# Editing a minibinder against FprA

We start with a minibinder of 76 residues, built from strands, loops and a helix, that has no reliably predicted way of sitting on its target. That target is the type A flavoprotein FprA from Syntrophoarchaeum, possibly a single domain of it.

Target sequence: MTKVLVVYYSRTKNTERMAEAIAEGVESAGSEAILKSVYSVNNDDVLAADAIIAGTPTQNKRVPSKMMSFINGLNDLELDGKLGASFGSYGWSGEAVGILNSELEKIGIKLAGKGLRIKRTPKDKDLDRCRELGRTVVEAAS

Starting binder: DEDVKTVSLARIIEAIERIDEFAVRVTFSDGSVVEIYDEDIAAVYESLNAVIGKLREFTFILENGKYYLDSMKRLR

Folding the sequences together gives this model.
């Protein structure tokens, strides 16, 4: 069974709600979703996953430091060729998803797309897009 | 967006002050003041700074007593 890690940092509930919807999408496609915040995720979660979907809001044109610490720690693991995707909420510039994509590619992770950005509070339509991202990652990992 | 309360103001920015990690204070030429919040406030600050002294229509999202910048538009 394909196992997908959905890992996120969220200061408000916006990115967390996106992560929950992505996990719903993964489950709806018949795969196991492991949903963890950056505060609870460990290396075993990452190594066991066939795909990693990482989520972050944009804070001051950057990826929040806690998420960056998690990403930097991945350099100690052999993840080359693992499937990945990124997502997050934003208020204005929305740069963090693009930065996260670049960091995942540096690690050797293959991206399943350009990532999903939602401005501010996700609406029902936005959460449907999150569910579709989860399904798309499962399909790509199959 | 039907689920979001919005406020639109036609104003000229006179001054902008960073007041914490995620907030700025904007003083308009008519003396009115708005405190704008955003996790991405550095990007908001940069955009606001680019239009100091110019007439713009600012649209804010009002949520839990805080203003979030939604857009800036020319009035033409």
């Amino acid at each position: 069974m394909t196992k997908v890690l959905v890992v996120y940092y969220s200061r408000t509930k916006n990115t967390e709600r996106m992560a929950e919807a992505i996990a719903e999408g993964v489950e709806s496609a018949g795969s196991e979703a492991i949903l963890k915040s950056v505060y609870s995720v460990n290396n075993d979660d990452v190594l066991a996953a066939d795909a990693i979907i990482a989520g972050t809001p944009t804070q001051n044109k950057r990826v929040p430091s806690k998420m960056m610490s998690f990403i930097n720690g991945l350099n100690d693991l052999e993840l080359d060729g693992k499937l990945g995707a990124s997502f997050g909420s934003y208020g204005w510039s929305g740069e963090a998803v693009g930065i996260l994509n670049s960091e995942l590619e540096k690690i050797g992770i293959k991206l399943a797309g350009k990532g999903l950005r939602i401005k501010r509070t996700p609406k029902d339509k936005d959460l449907d897009r999150c569910r579709e991202l989860g399904r798309t990652v499962v399909e790509a990992a199959s | 967006d039907e689920d979001v309360k919005t406020v639109s103001l036609a104003r000229i920015i006179e001054a902008i002050e960073r007041i914490d990690e995620f907030a700025v204070r904007v003083t308009f030429s008519d003396g009115s003041v708005v405190e704008i919040y955003d996790e991405d406030i550095a990007a908001v600050y940069e955009s606001l700074n680019a239009v100091i002294g110019k007439l713009r229509e600012f649209t804010f999202i009002l949520e839990n007593g805080k203003y979030y910048l939604d857009s800036m538009k020319r009035l033409r």

Every structure and binding outcome here is computed, and nothing is measured. Each variant edits the binder and is compared with the reference, the best design so far.

## D to T at position 38, D to E at position 70

The model suggests that these edits leave affinity lower than before. A loop loses an acid and a strand's acid lengthens. Neither design docks convincingly, so contacts offer no explanation.

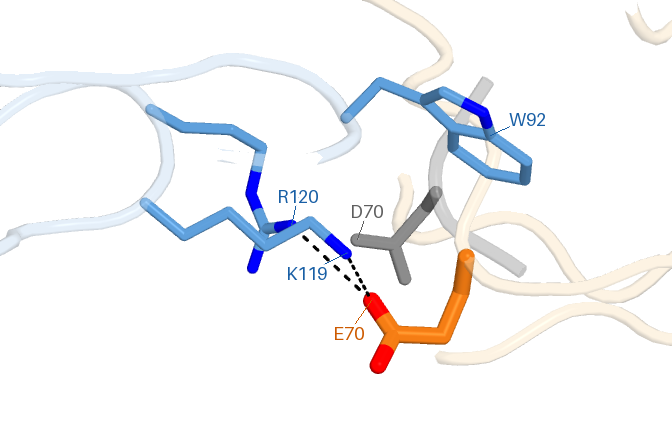
D to E at position 70 near target W92, K119 and R120, with the old side chain gray, the new one orange and target residues blue. Here and below, any dashes link polar atoms that lie close in one sampled model; the text counts only contacts that most of the models share.

## I to H at position 41, I to E at position 61

On this prediction, the pair would make binding weaker. Polar side chains replace hydrophobic ones in the helix and a strand, and the placement stays uncertain.

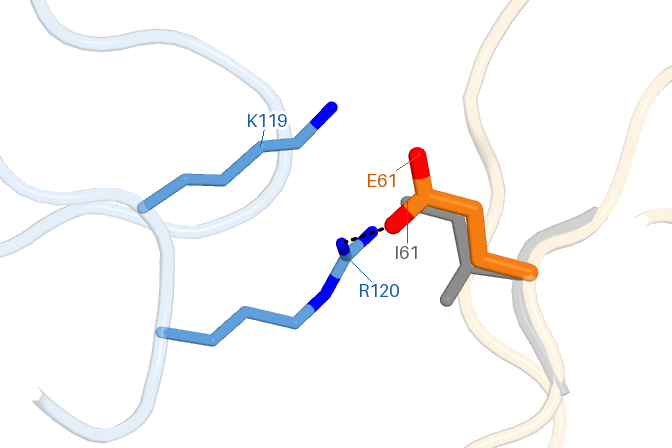
I to E at position 61 near target K119 and R120, with the old binder overlaid on the new pose.

## E to D at position 39, V to Q at position 44

Per the model, these edits probably impair recognition. A loop acid shortens and a helix position turns polar, again with no dependable interface to inspect. We keep the starting design.

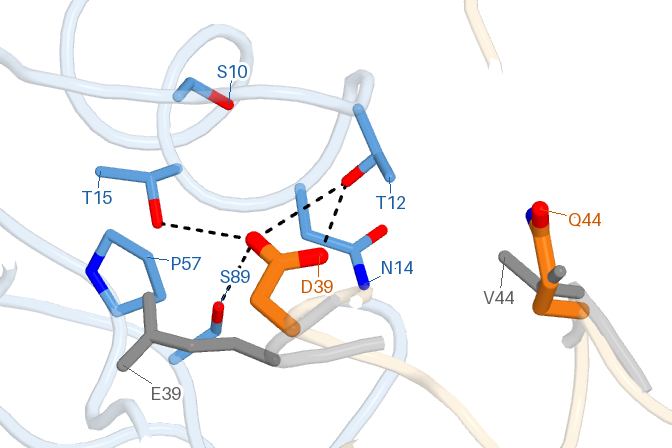
The edits at 39 and 44 near target T12, N14 and S89, with the old binder overlaid on the new pose.

## E to Q at position 46, S to D at position 47

These helix edits are predicted to leave the binder binding far more tightly. A well-defined pose appears. Binder D47 forms a salt bridge with target K61 and a hydrogen bond to target W92, while binder Q46 only grazes target N60. The contacts point toward D47, though removing the neighboring charge may also help. This becomes our reference.

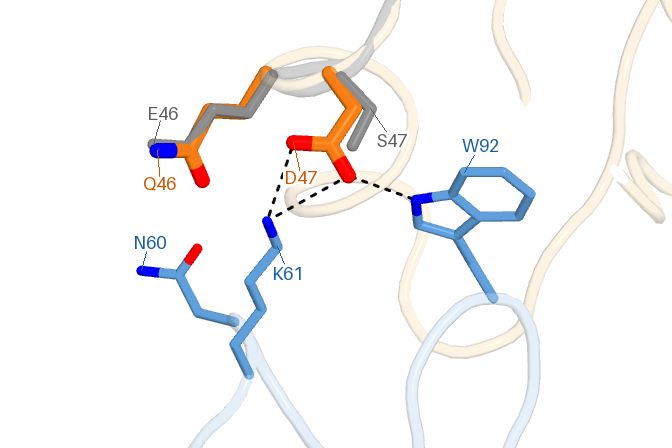
The edits at 46 and 47 near target N60, K61 and W92, with the old binder overlaid on the new pose.

## A to M at position 43, L to I at position 69

With these edits, the modelled binder holds the target less firmly. Methionine adds target N60 to alanine's contact with K61, and position 69 stays against target W92. But binder E39 trades target S89 and Y90 for T12, and binder E21 leaves target R11. The larger helix residue may be shifting the fit.

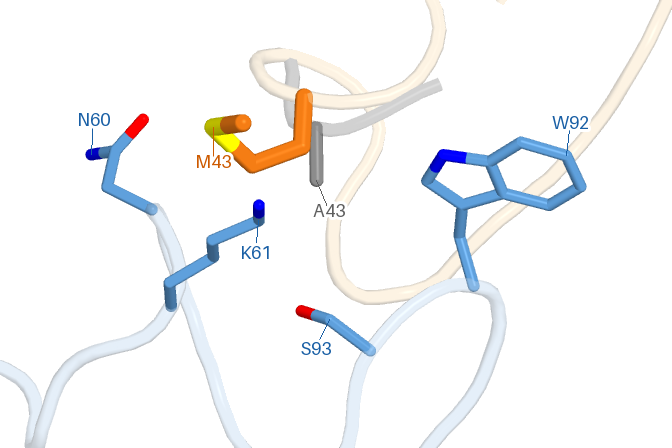
A to M at position 43 near target N60, K61 and W92.

## D to Y at position 38, D to N at position 47

The model suggests that this pair leaves affinity much lower, with no reliable pose. Binder D38 lies against target G91 and W92 in the reference, bonding to the latter's backbone. Tyrosine may be too bulky there, and neutral N47 cannot form the salt bridge to target K61.

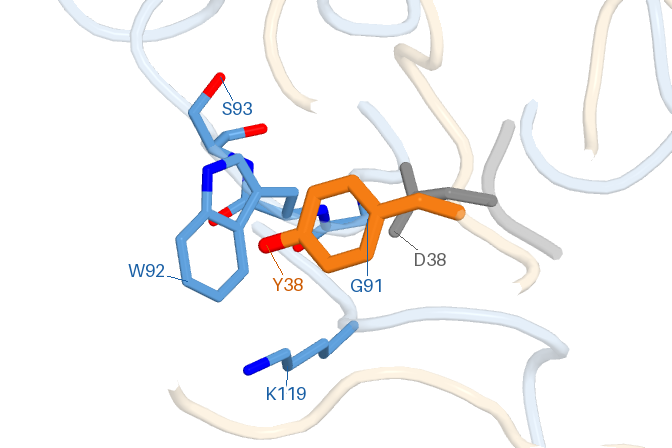
D to Y at position 38 near target G91 and W92, with the variant overlaid on the earlier pose.

## V to E at position 4, V to I at position 7, A to G at position 42

On this prediction, the trio would make binding stronger. Positions 4 and 7 make no consistent target contact before or after, and 42 still just brushes target N60. Binder E21 even loses its packing against target R11, and binder D40 its bond to target K61's backbone. The contacts don't explain the gain, but all three edits carry forward.

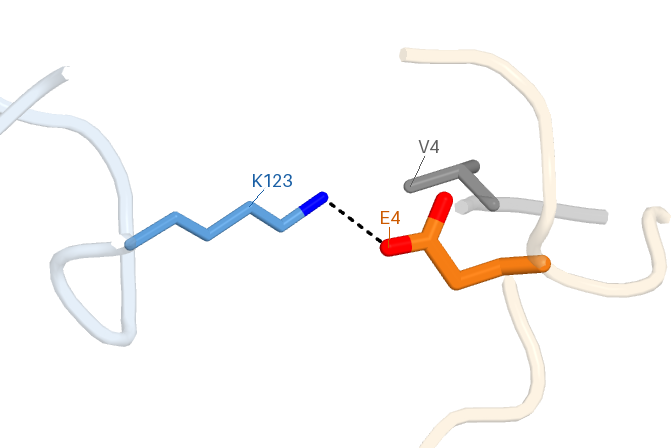
V to E at position 4 with target K123.

## D to Y at position 40, D to N at position 47, M to Y at position 72

Per the model, these edits probably impair recognition severely, and the pose becomes uncertain. In the reference, binder D40 nestles against target Q59 and hydrogen-bonds to N60 and S93, a polar niche that may not accommodate a ring. Position 47 again loses its charge, and 72, at the edge of target W92, gains bulk.

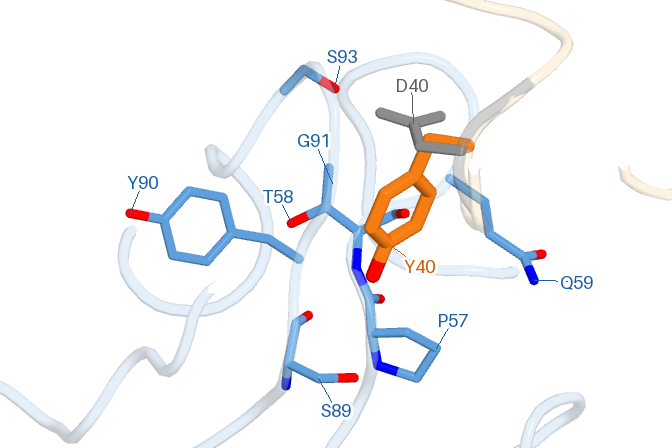
D to Y at position 40 near target Q59, G91 and S93, with the variant overlaid on the earlier pose.

## E to D at position 39, N to S at position 49

This pair is expected to leave the binder binding far less tightly. Binder E39 hydrogen-bonds to target T12, S89 and the backbone of Y90. Aspartate, one carbon shorter, bonds only to target N14. Since position 49 stays out of steady contact, we can infer that reach matters at 39, even with the charge preserved.

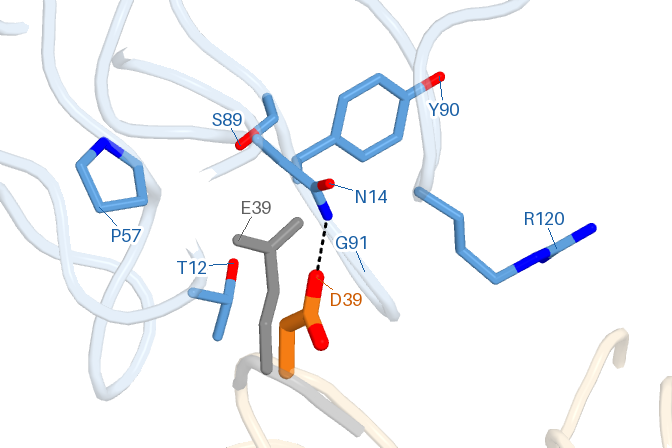
E to D at position 39 near target T12, N14, S89 and Y90.

## E to K at position 39, A to K at position 43, Q to L at position 46

With these edits, the modelled binder holds the target far less firmly and has no settled placement. Lysine at 39 cannot accept glutamate's hydrogen bonds, and lysine at 43 may repel target K61. Position 46, which only skims that same residue, turns hydrophobic.

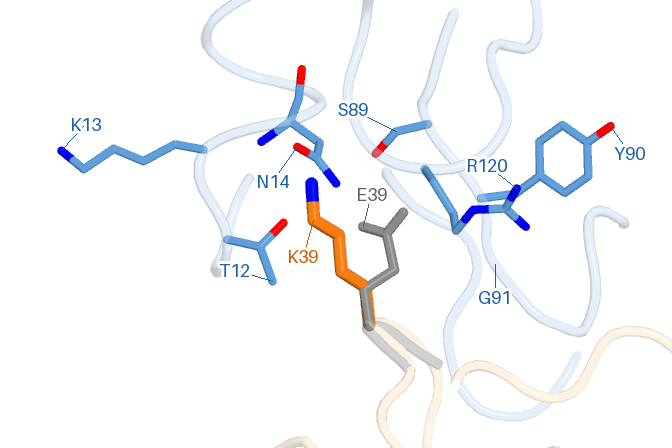
E to K at position 39 near target T12, N14 and S89, with the variant overlaid on the earlier pose.

## T to V at position 6, I to E at position 61, S to G at position 71

The model suggests that this trio leaves affinity much lower. Binder E61 gains a salt bridge with target R120, which isoleucine merely grazes, but binder E63 loses its own. So we have exchanged one bridge for another, while binder D38 stops packing against target W92. Position 6 stays clear of the target and 71 still skims W92, although glycine may loosen its strand.

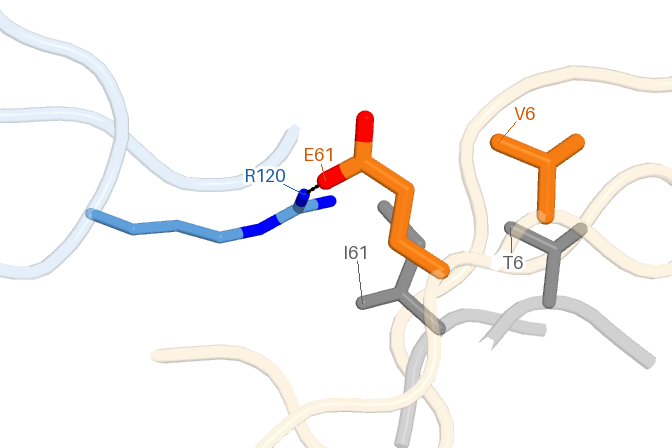
The edits at 61 and 6, with target R120.

## E to T at position 39, E to D at position 63

On this prediction, these edits would make binding much weaker. Threonine only brushes the target pocket where glutamate forms hydrogen bonds, and binder D63 loses the salt bridge to target R120. Both replacements appear too short.

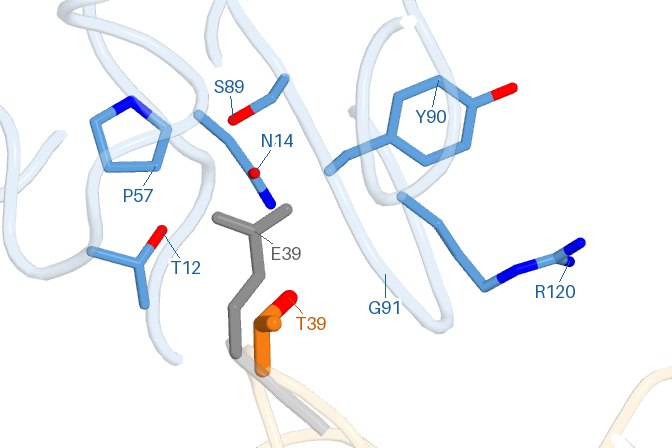
E to T at position 39 near target T12, N14, S89 and Y90.

## E to L at position 39, D to E at position 70

Per the model, this pair probably impairs recognition greatly, leaving no trustworthy pose. Leucine's side chain offers no hydrogen bonds to target T12, S89 or Y90. That seems the likelier cause, since binder D70 has only glancing contact with target W92 and K119.

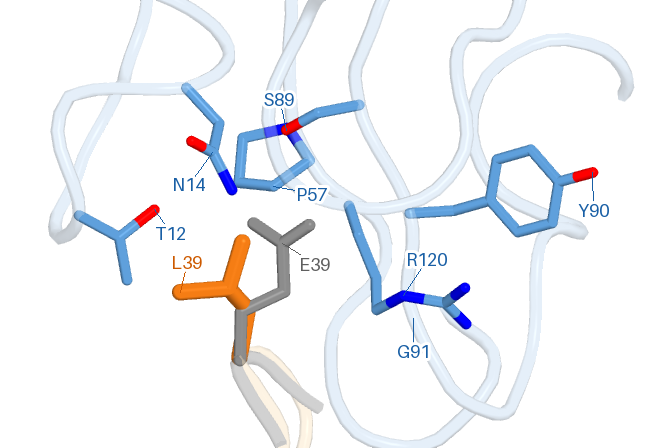
E to L at position 39 near target T12, S89 and Y90, with the variant overlaid on the earlier pose.

## Y to F at position 37, D to Q at position 40

These edits are predicted to leave the binder binding far less tightly, with its placement unresolved. Position 37, lightly touching target T12, loses a hydroxyl. Position 40 becomes longer and neutral, which may upset its fit among target Q59, N60 and S93.

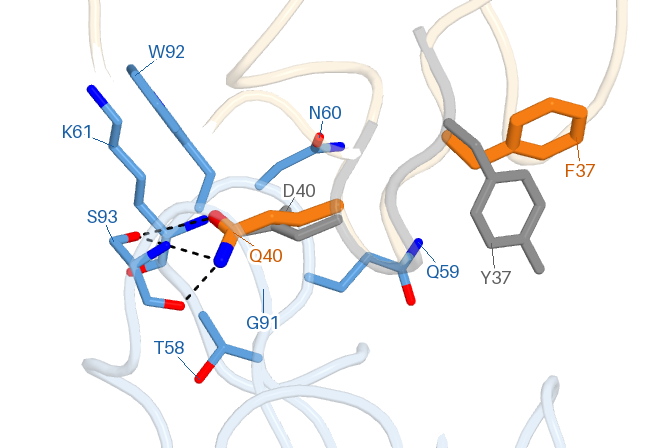
The edits at 40 and 37, with target Q59, N60 and S93.

## F to L at position 22, G to M at position 42

With this pair, the modelled binder holds the target less firmly. Binder F22 rests against target R11 and T12, whereas leucine keeps only T12. Methionine at 42 hardly touches target N60, just like glycine. Despite new polar contacts elsewhere, the broad aromatic face may be missed.

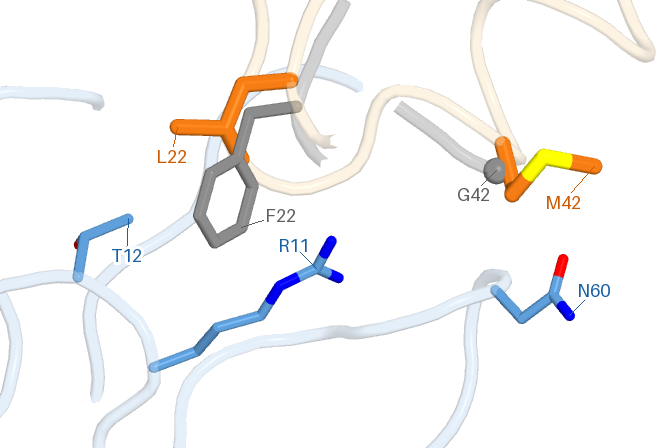
The edits at 22 and 42 near target R11, T12 and N60.

## D to N at position 38, L to I at position 69

The model suggests that these edits leave affinity higher than before. Binder N38 bonds to the backbone of target G91, where aspartate uses that of W92, and position 69 stays against W92. Binder E39 gains target N14 and G91 but loses its bond to Y90, and binder A43 gains target W92.

Isoleucine at 69 also appears in an earlier, unfavorable pair, so the amide is a tempting explanation, but nothing isolates it. Both edits enter the reference.

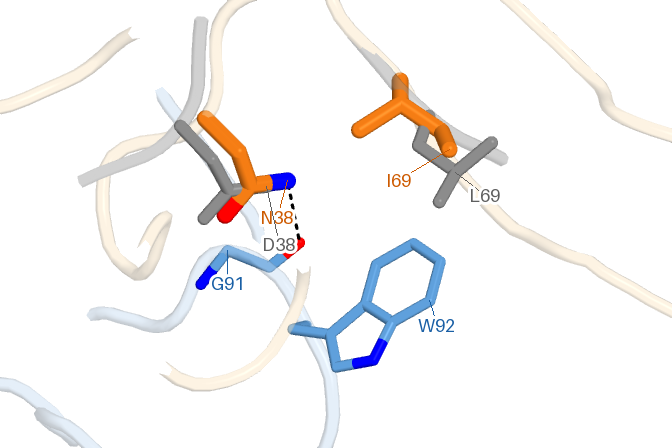
The edits at 38 and 69 near target G91 and W92.

## E to D at position 4, D to Q at position 40, D to Q at position 70

On this prediction, the trio would make binding much weaker. In the current reference, binder E4 bridges target R120 and K123, and aspartate keeps only R120. Binder Q70 retains a backbone bond to target K119 but loses the salt bridge.

Binder Q40 swaps target Q59 and N60 for T58, K61, W92 and S93, while binder E39 loses target S89. Those new contacts apparently cannot make up for the losses.

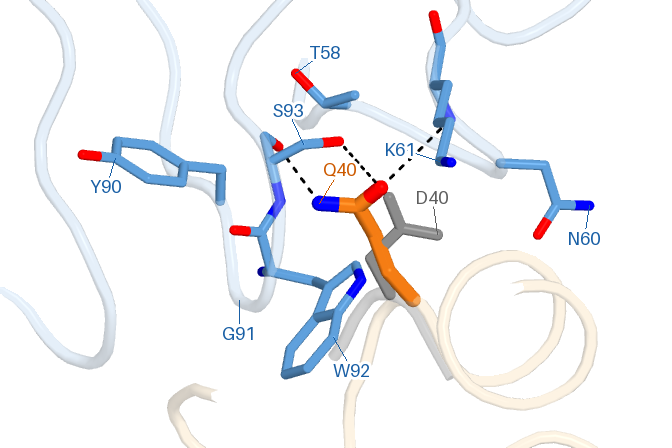
D to Q at position 40 near target T58, K61, W92 and S93.

## E to R at position 4, E to L at position 39, I to V at position 61

Per the model, these edits probably impair recognition. Arginine brings a positive charge beside target R120 and K123, replacing attraction with likely repulsion. Binder L39 gives up the hydrogen bonds to target N14 and S89 and leans on R120, which the smaller binder V61 now scarcely reaches. This time a pose survives with leucine at 39.

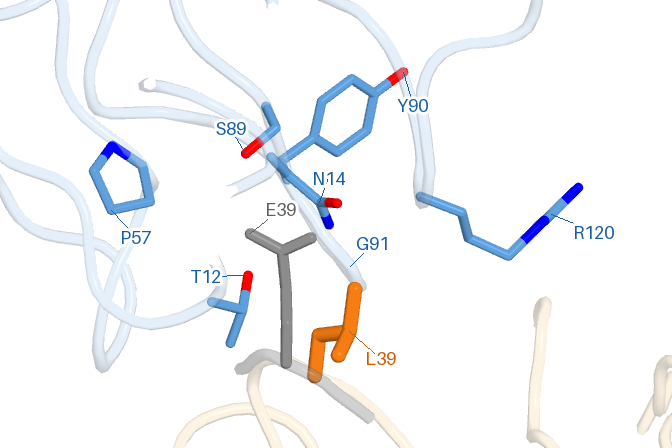
E to L at position 39 near target N14, S89 and R120.

## What this target wants

The best design overall is the reference with N38 and I69, which also carries E4, I7, G42, Q46 and D47. It has a confidently modelled interface and is predicted to bind far better than the start.

Final binder: DEDEKTISLARIIEAIERIDEFAVRVTFSDGSVVEIYNEDIGAVYQDLNAVIGKLREFTFILENGKYYIDSMKRLR

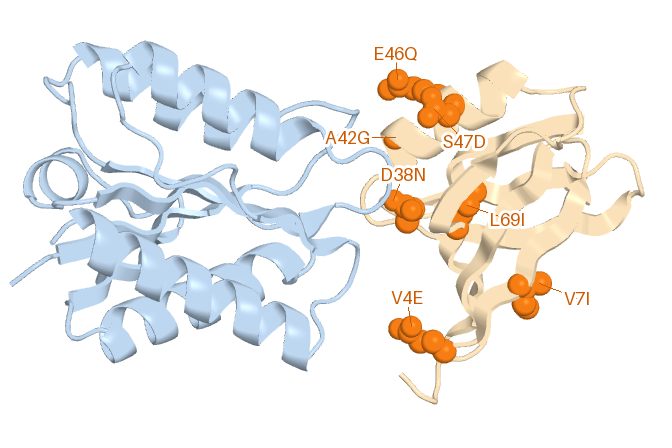
The final complex, with the target pale blue, the binder pale orange and side chains that differ from the start as orange spheres.

The predictions favor a polar binder loop fitted to the target's loops: asparagine at 38 against G91, a full-length glutamate at 39 reaching N14 and S89, and a compact aspartate at 40 beside Q59 and N60.

They also favor acids facing the target's positive charges. Binder D47 meets K61, E21 meets R11, D70 meets K119, E63 meets R120, and E4 meets both R120 and K123. For packing, binder A43, V44, I69 and M72 gather around target W92, binder F22 covers target R11 and T12, and binder I61 rests on target R120.

Because the edits come in groups, our rules for single positions remain inferences. The predictions argue against replacing E39 or D40, neutralizing D47, shortening the long acids, adding bulk at 38 or 43, and placing positive charge beside the target's lysines and arginines.